# A minibinder for 5-formyltetrahydrofolate cyclo-ligase

The target is 5-formyltetrahydrofolate cyclo-ligase from a Gammaproteobacteria bacterium.

Target sequence: MVQASRKALRSQRRGLSQTEQRRAAEAVAQSAKHLIASLNLRTLGAYWPNDGELSGLPILQEALVLGLTCTLPIISNQSLTFARIGPTTRFHPNRYEILEPIQDADSEVPLLQHDALFMPLVGFNETGARLGMGGGYYDRTLAHCLAEPKRPVLIGLAHGFQQCSFPTNPWDIPLDYVLTPEEIFQIKIE

Starting binder: MSLEDEVTRLLFALLEAAHQGDIERAREIYGEYSEEVREEAREIVETYEISEALERMLEELDR

Predicted starting complex, target first:
Amino acid sequence: MVQASRKALRSQRRGLSQTEQRRAAEAVAQSAKHLIASLNLRTLGAYWPNDGELSGLPILQEALVLGLTCTLPIISNQSLTFARIGPTTRFHPNRYEILEPIQDADSEVPLLQHDALFMPLVGFNETGARLGMGGGYYDRTLAHCLAEPKRPVLIGLAHGFQQCSFPTNPWDIPLDYVLTPEEIFQIKIE
Amino acid sequence: MSLEDEVTRLLFALLEAAHQGDIERAREIYGEYSEEVREEAREIVETYEISEALERMLEELDR
């Protein structure tokens, strides 16, 4: 496995054309559709893509059409909360210029009520470790899942070149799956 | 696919394009749907104030 830096991987991700990113997102959405059906996933969180991230939005578009419960994240202090979205949801950019749903009190979906989270990444390895942007938002959010037997299925969305070697921590929660345009990686927990 | 389903797909795709500033992609997407779908999408965006960027983009697409 090739070792790579966060900076190099981010640069490579940014170098993809909009057409390449769109085709990758569509291919990954087909794999996600298969996975959603086979695992009977009903409540799904995803993310608004930023900084060249592979978009999970086509997954949410199809999930909404199927009548599934879909959420997008909102920054809350140093972690994330998740708000239910629909066709009439209003959005505003946050301080990072990432769209967030504008929600009322009934829109929040607790993390542990999600069947799955589709997650961005900068890199991933064969053990399901993920390399993020370094802000720690997902890490802090997922910390509450470590002791829970019914945690969401964690699904990374990635380009094939993002499979690489990088330093990891033993307390990180590994991904359960990674979807690339070419294949579905099911991560074994030994 | 129902009218509601097509409108949902159109709105979400245009919202993404609007916030990326990708007017060429937005024109491509917009042109793939019927006038009935486009009209309903415009009504929803105006009524619910989905996004300021999307409102501006729709005005441009209708020119």

Every structure and change in binding here is predicted, not measured.

## Helix 1 and the target's Leu64 patch

Q: The first trial gives the starting binder tryptophan in place of Phe12, which rests on the target's Gln61, Leu64 and Ile85, and isoleucine in place of Glu49, which salt-bridges the target's Arg90. May I ask whether that is bad news for binding?

A: Yes, predicted binding falls, with no reliable placement on the target. Tryptophan may be too bulky, though either mutation could be responsible. The starting binder remains the template, the best design so far.

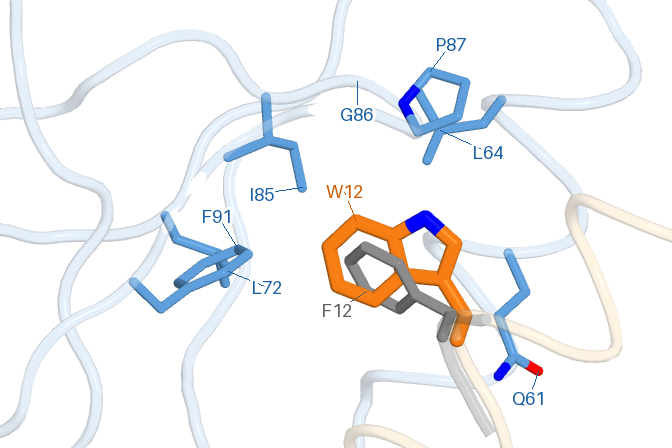
Tryptophan in place of Phe12 near the target's Gln61, Leu64 and Ile85, with the old side chain gray, the new one orange and target residues blue. Dashes in these pictures mark polar contacts in a single prediction; the text follows the consensus of the predictions, so the two can differ.

Q: Arg9 salt-bridges the target's Glu62, Asp22 grazes its Gln18, and Glu49 pairs with its Arg90. Are proline, serine and aspartate in their respective places neutral for binding?

A: No, they are predicted to be detrimental, and are dropped. No convincing complex emerges; proline removes a charge pair and probably distorts helix 1.

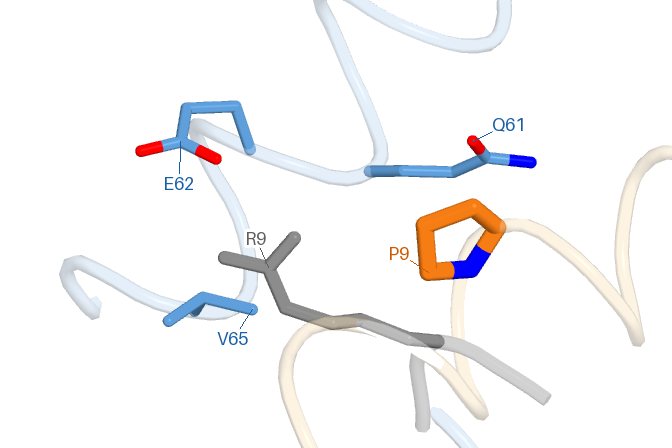
Proline in place of Arg9, by the target's Glu62 and Val65.

Q: Arginine in place of Glu4, which has no lasting contact, and isoleucine in place of Thr8, which lies against the target's Leu64 and Pro87: good idea or bad?

A: Good idea: predicted affinity rises, and both enter the template. Ile8 also reaches the target's Val65, while Arg4 brushes its Leu64 and Val65. Replacing threonine's hydroxyl with hydrocarbon plausibly suits this nonpolar patch.

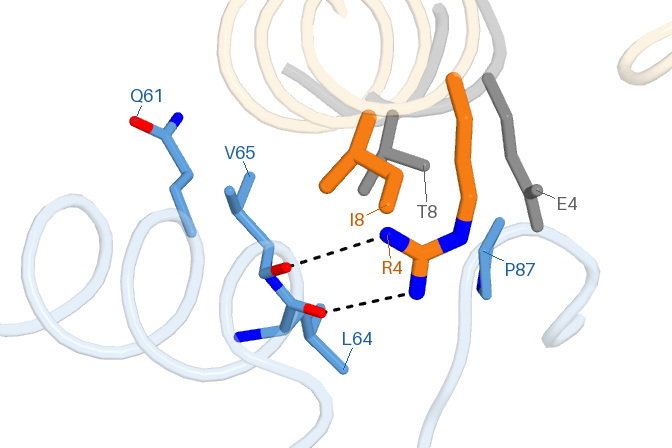
Isoleucine in place of Thr8 and arginine in place of Glu4, by the target's Leu64, Val65 and Pro87.

Q: Ile8 covers the target's Leu64, Val65 and Pro87, and Tyr48 meets its Thr88. Is it true that leucine and methionine in their respective places leave binding unaffected?

A: No, predicted binding drops sharply, so the template stands. The binding mode becomes uncertain. Position 8 may prefer branching close to the backbone, as in threonine and isoleucine, but Met48 could equally be at fault.

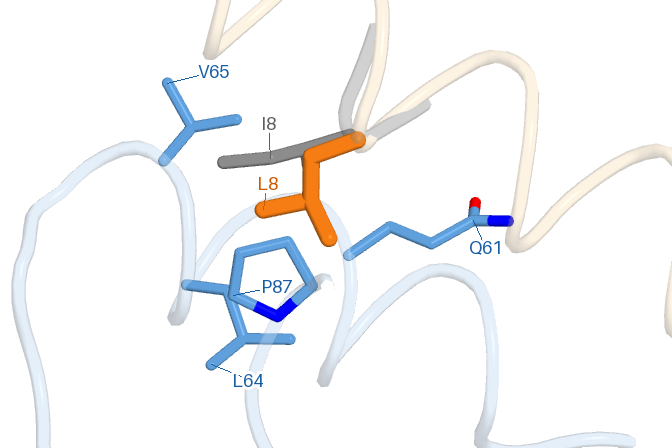
Leucine in place of Ile8, by the target's Leu64, Val65 and Pro87.

## Around the target's Phe91 and Trp48

Q: Is it bad news to put glutamine in place of Arg25, which touches the target's Arg22, and glutamate in place of Ile50, which contacts the target's Thr88 and bonds backbone to backbone with its Phe91?

A: Yes, very bad news in the prediction, and neither is kept. No dependable complex forms, perhaps because burying a charge at position 50 unsettles that backbone pairing.

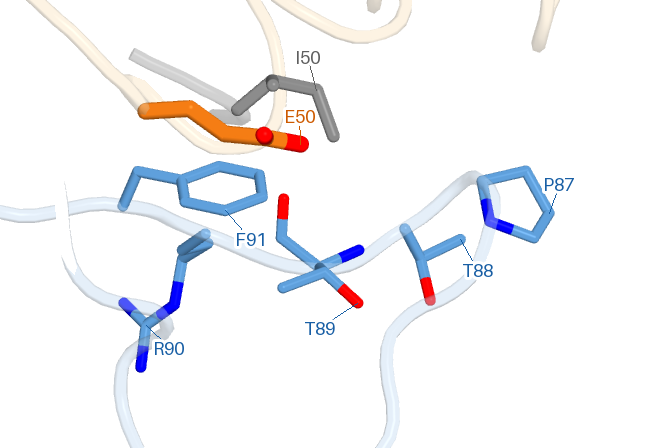
Glutamate in place of Ile50, by the target's Thr88 and Phe91.

Q: Leu15 nestles against the target's Trp48, Phe91 and Leu99, Glu16 hydrogen-bonds to its Ser55, and Glu49 pairs with its Arg90. Are glutamate, lysine and alanine, respectively, neutral replacements?

A: No, they are predicted to be highly detrimental, and are discarded. The binder finds no clear seat. A carboxylate among three hydrophobic side chains is a likely cause, and lysine cannot accept a hydrogen bond as Glu16 can.

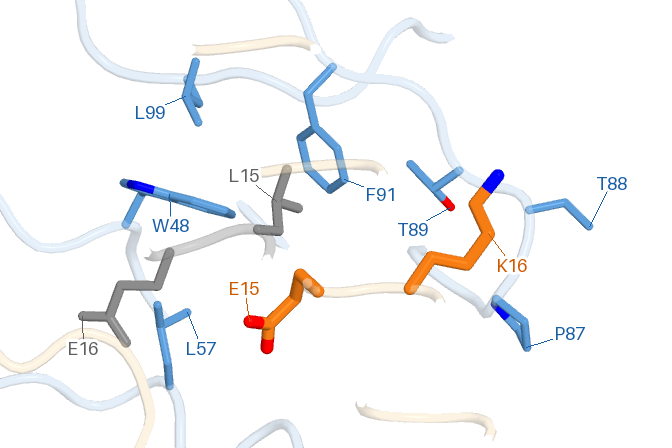
Glutamate in place of Leu15 and lysine in place of Glu16, near the target's Trp48, Leu57 and Phe91.

Q: Leu15 and His19 both contact the target's Trp48 and Leu99, His19 also bonds to its Glu97 backbone, and Ile44 skims its Pro87 and Thr88. Isoleucine, serine and valine in their respective places: good idea or bad?

A: Bad idea; predicted binding plunges, and the template is unchanged. With no trustworthy placement to inspect, one guess is that serine is too short to replace the histidine ring and isoleucine has the wrong shape.

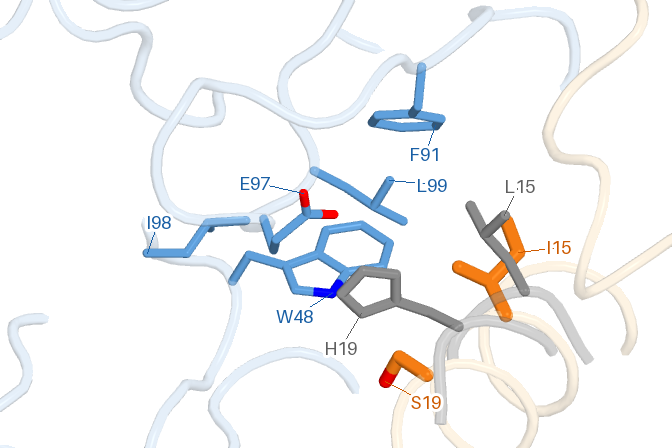
Isoleucine in place of Leu15 and serine in place of His19, by the target's Trp48, Phe91 and Leu99.

## The middle of helix 1 and its neighbors

Q: Arg9 pairs with the target's Glu62, and Phe12 touches its Gln61, Leu64, Ile85 and Gly86. Would methionine in place of Arg9 and histidine in place of Phe12 leave binding unaffected?

A: No, modelled binding falls steeply, and both are set aside. The complex is poorly defined, perhaps because the salt bridge goes and a polar ring faces a largely nonpolar surface.

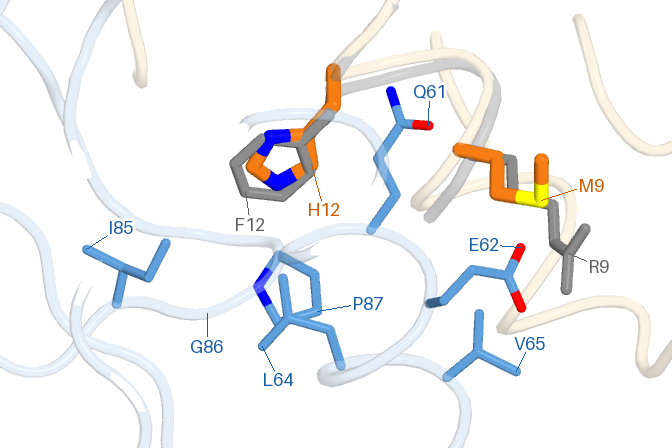
Histidine in place of Phe12 and methionine in place of Arg9, overlaid on the template's pose by the target's Gln61, Glu62 and Leu64.

Q: Might aspartate in place of Phe12, which sits on that same surface, and tyrosine in place of Ile44, which just reaches the target's Pro87 and Thr88, be bad news?

A: Yes, the predicted loss is large, and the template stays. No credible arrangement appears. Aspartate is short and charged, probably a poor partner for the target's Leu64, and tyrosine may crowd the interface.

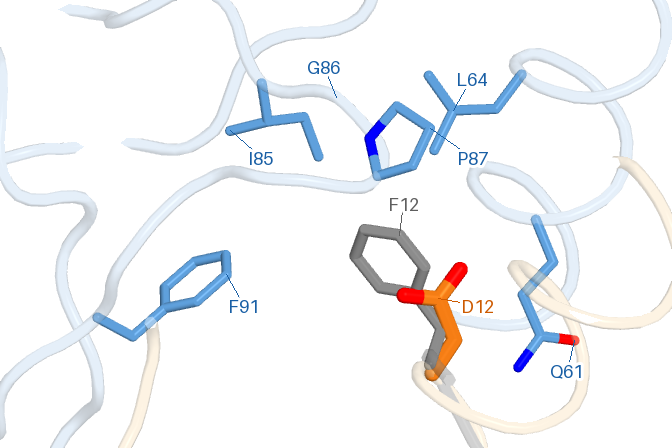
Aspartate in place of Phe12, overlaid on the template's pose by the target's Gln61, Leu64 and Ile85.

Q: Leu15 contacts the target's Trp48, Phe91 and Leu99, and Glu16 its Ser55 and Leu57. Is methionine in place of Leu15, with asparagine in place of Glu16, a neutral change?

A: No, it is predicted to be very detrimental, and is not kept. The placement is again unreliable. Methionine may fit less snugly than leucine, or asparagine may fall short of the target's Ser55.

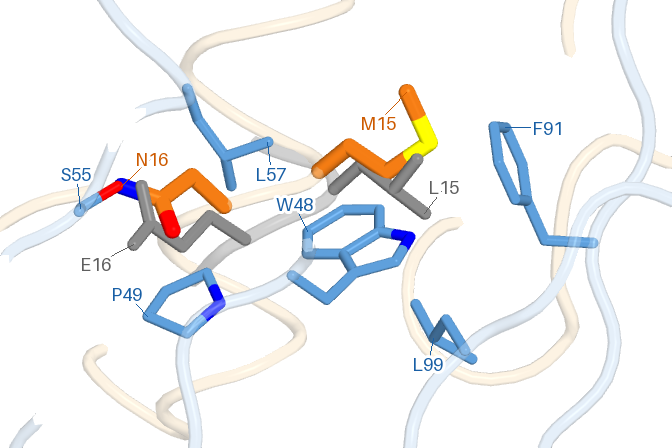
Methionine in place of Leu15 and asparagine in place of Glu16, near the target's Trp48, Ser55 and Leu57.

Q: Phe12 lies on the target's Leu64 patch, Arg25 against its Arg22, and Tyr48 against its Thr88. Methionine, tyrosine and histidine in their respective places: good idea or bad?

A: Good idea: computed affinity rises, and all three join the template. Met12 keeps the target's Gln61 and Leu64, and His48 keeps its Thr88. Tyr25 meets the target's Arg22, which gains a hydrogen bond from binder Gln20 and a salt bridge from binder Asp22. Relief of charge repulsion may help, although Gln25 also removed that charge in a losing trial, and no mutation is isolated here.

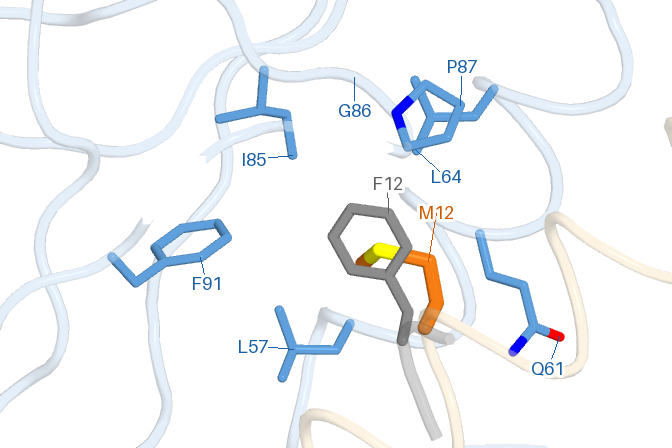
Methionine in place of Phe12, by the target's Gln61 and Leu64.

## The loop by the target's Arg90 and the surrounding helices

Q: Ile29 has no lasting target contact, while Glu49 forms a salt bridge and a backbone hydrogen bond with the target's Arg90. Is it true that valine in place of Ile29 and glycine in place of Glu49 leave binding unaffected?

A: No, predicted binding rises, and both are carried forward. Neither new residue steadily touches the target. Binder His48 gains a backbone hydrogen bond to the target's Arg90, while one between binder Arg9 and the target's Gln61 disappears. Glycine may let the loop settle differently; evidently the Glu49 salt bridge is dispensable.

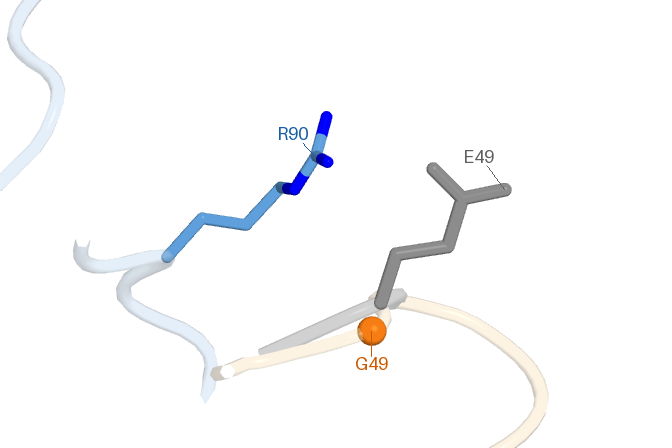
Glycine in place of Glu49, by the target's Arg90.

Q: Neither Ala17 nor Met57 steadily touches the target. Are isoleucine in place of Ala17 and leucine in place of Met57 bad news?

A: No, they are predicted to be good news, and enter the template. Both remain off the interface, so contacts do not explain the gain; the binder's own packing might improve.

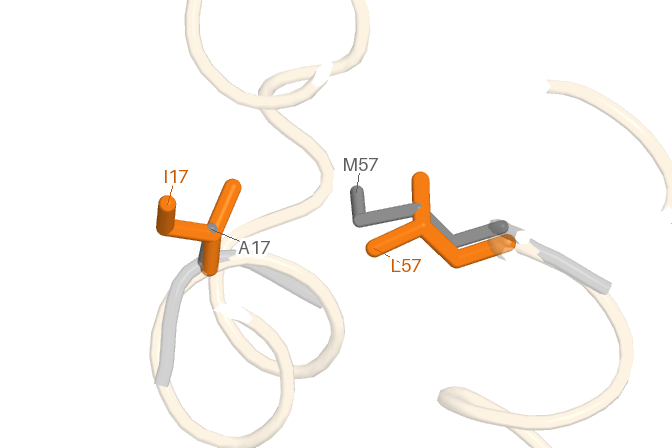
Isoleucine in place of Ala17 and leucine in place of Met57, with no target residue near enough to draw.

Q: His48 engages the target's Thr88 and Arg90, and Ser51 grazes its Phe91. Is tyrosine in place of His48, with aspartate in place of Ser51, neutral?

A: No, predicted binding suffers badly, and both are dropped. No firm placement results. Earlier templates tolerated Tyr48, so a charge beside the target's Phe91 is the likelier suspect, though the loop has since changed.

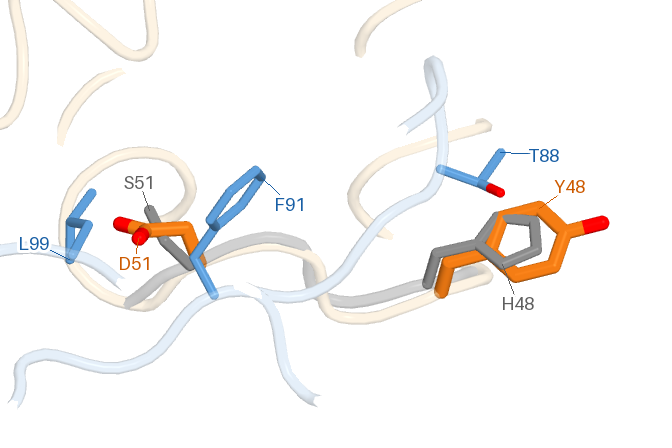
Tyrosine in place of His48 and aspartate in place of Ser51, overlaid on the template's pose by the target's Thr88 and Phe91.

Q: Tryptophan in place of His19, which touches the target's Trp48 and Leu99, and serine in place of Ile44, which skims its Pro87 and Thr88: good idea or bad?

A: Bad idea; predicted binding drops greatly, and the template stands. Trp19 keeps both partners, and Ser44 brushes only the target's Thr88. Farther away, binder Arg4 loses its hydrogen bonds to the backbone of the target's Leu64 and Val65, and binder Ile8 leaves that Leu64. The larger ring may tilt helix 1, or serine may loosen the fold.

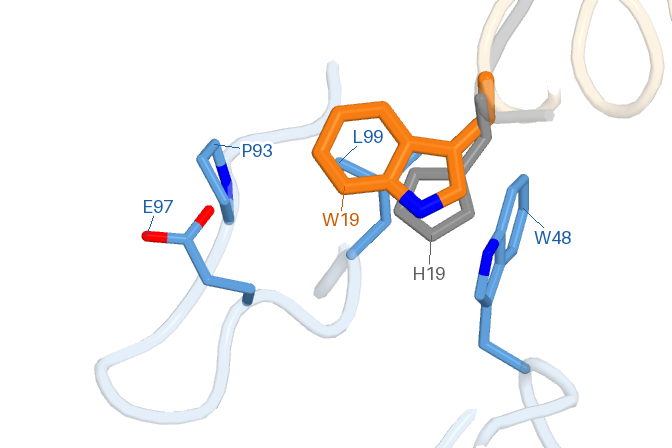
Tryptophan in place of His19, by the target's Trp48 and Leu99.

## The whole interface

The best design is the template carrying Ile17 and Leu57, with a confidently modelled interface and far better predicted binding than the start.

Final binder: MSLRDEVIRLLMALLEIAHQGDIEYAREVYGEYSEEVREEAREIVETHGISEALERLLEELDR

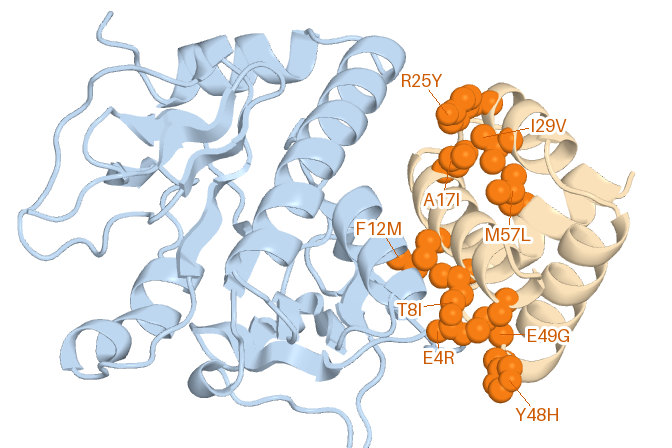
The final complex, with the target pale blue, the binder pale orange and side chains that differ from the start as orange spheres.

Most mutations came in groups, so individual preferences are inferences. The predictions favor a nonpolar stripe on binder helix 1: isoleucine at 8 against the target's Leu64, Val65 and Pro87, methionine or phenylalanine at 12 against its Gln61 and Leu64, and leucine at 15 against its Trp48 and Phe91, with histidine at 19 alongside.

Around that stripe, they favor binder Arg4 bonding to the target's backbone, Arg9 pairing with its Glu62, and Glu16 bonding to its Ser55. The target's Arg22 suits polar, acidic and aromatic partners in binder Gln20, Asp22 and Tyr25. Binder His48 and Ile50, either side of Gly49, supply backbone bonds to the target's Arg90 and Phe91.

The predictions disfavor proline within helix 1, acidic side chains at binder positions 12, 15, 50 and 51, tryptophan at 12 or 19, and even conservative replacements for Ile8 or Leu15.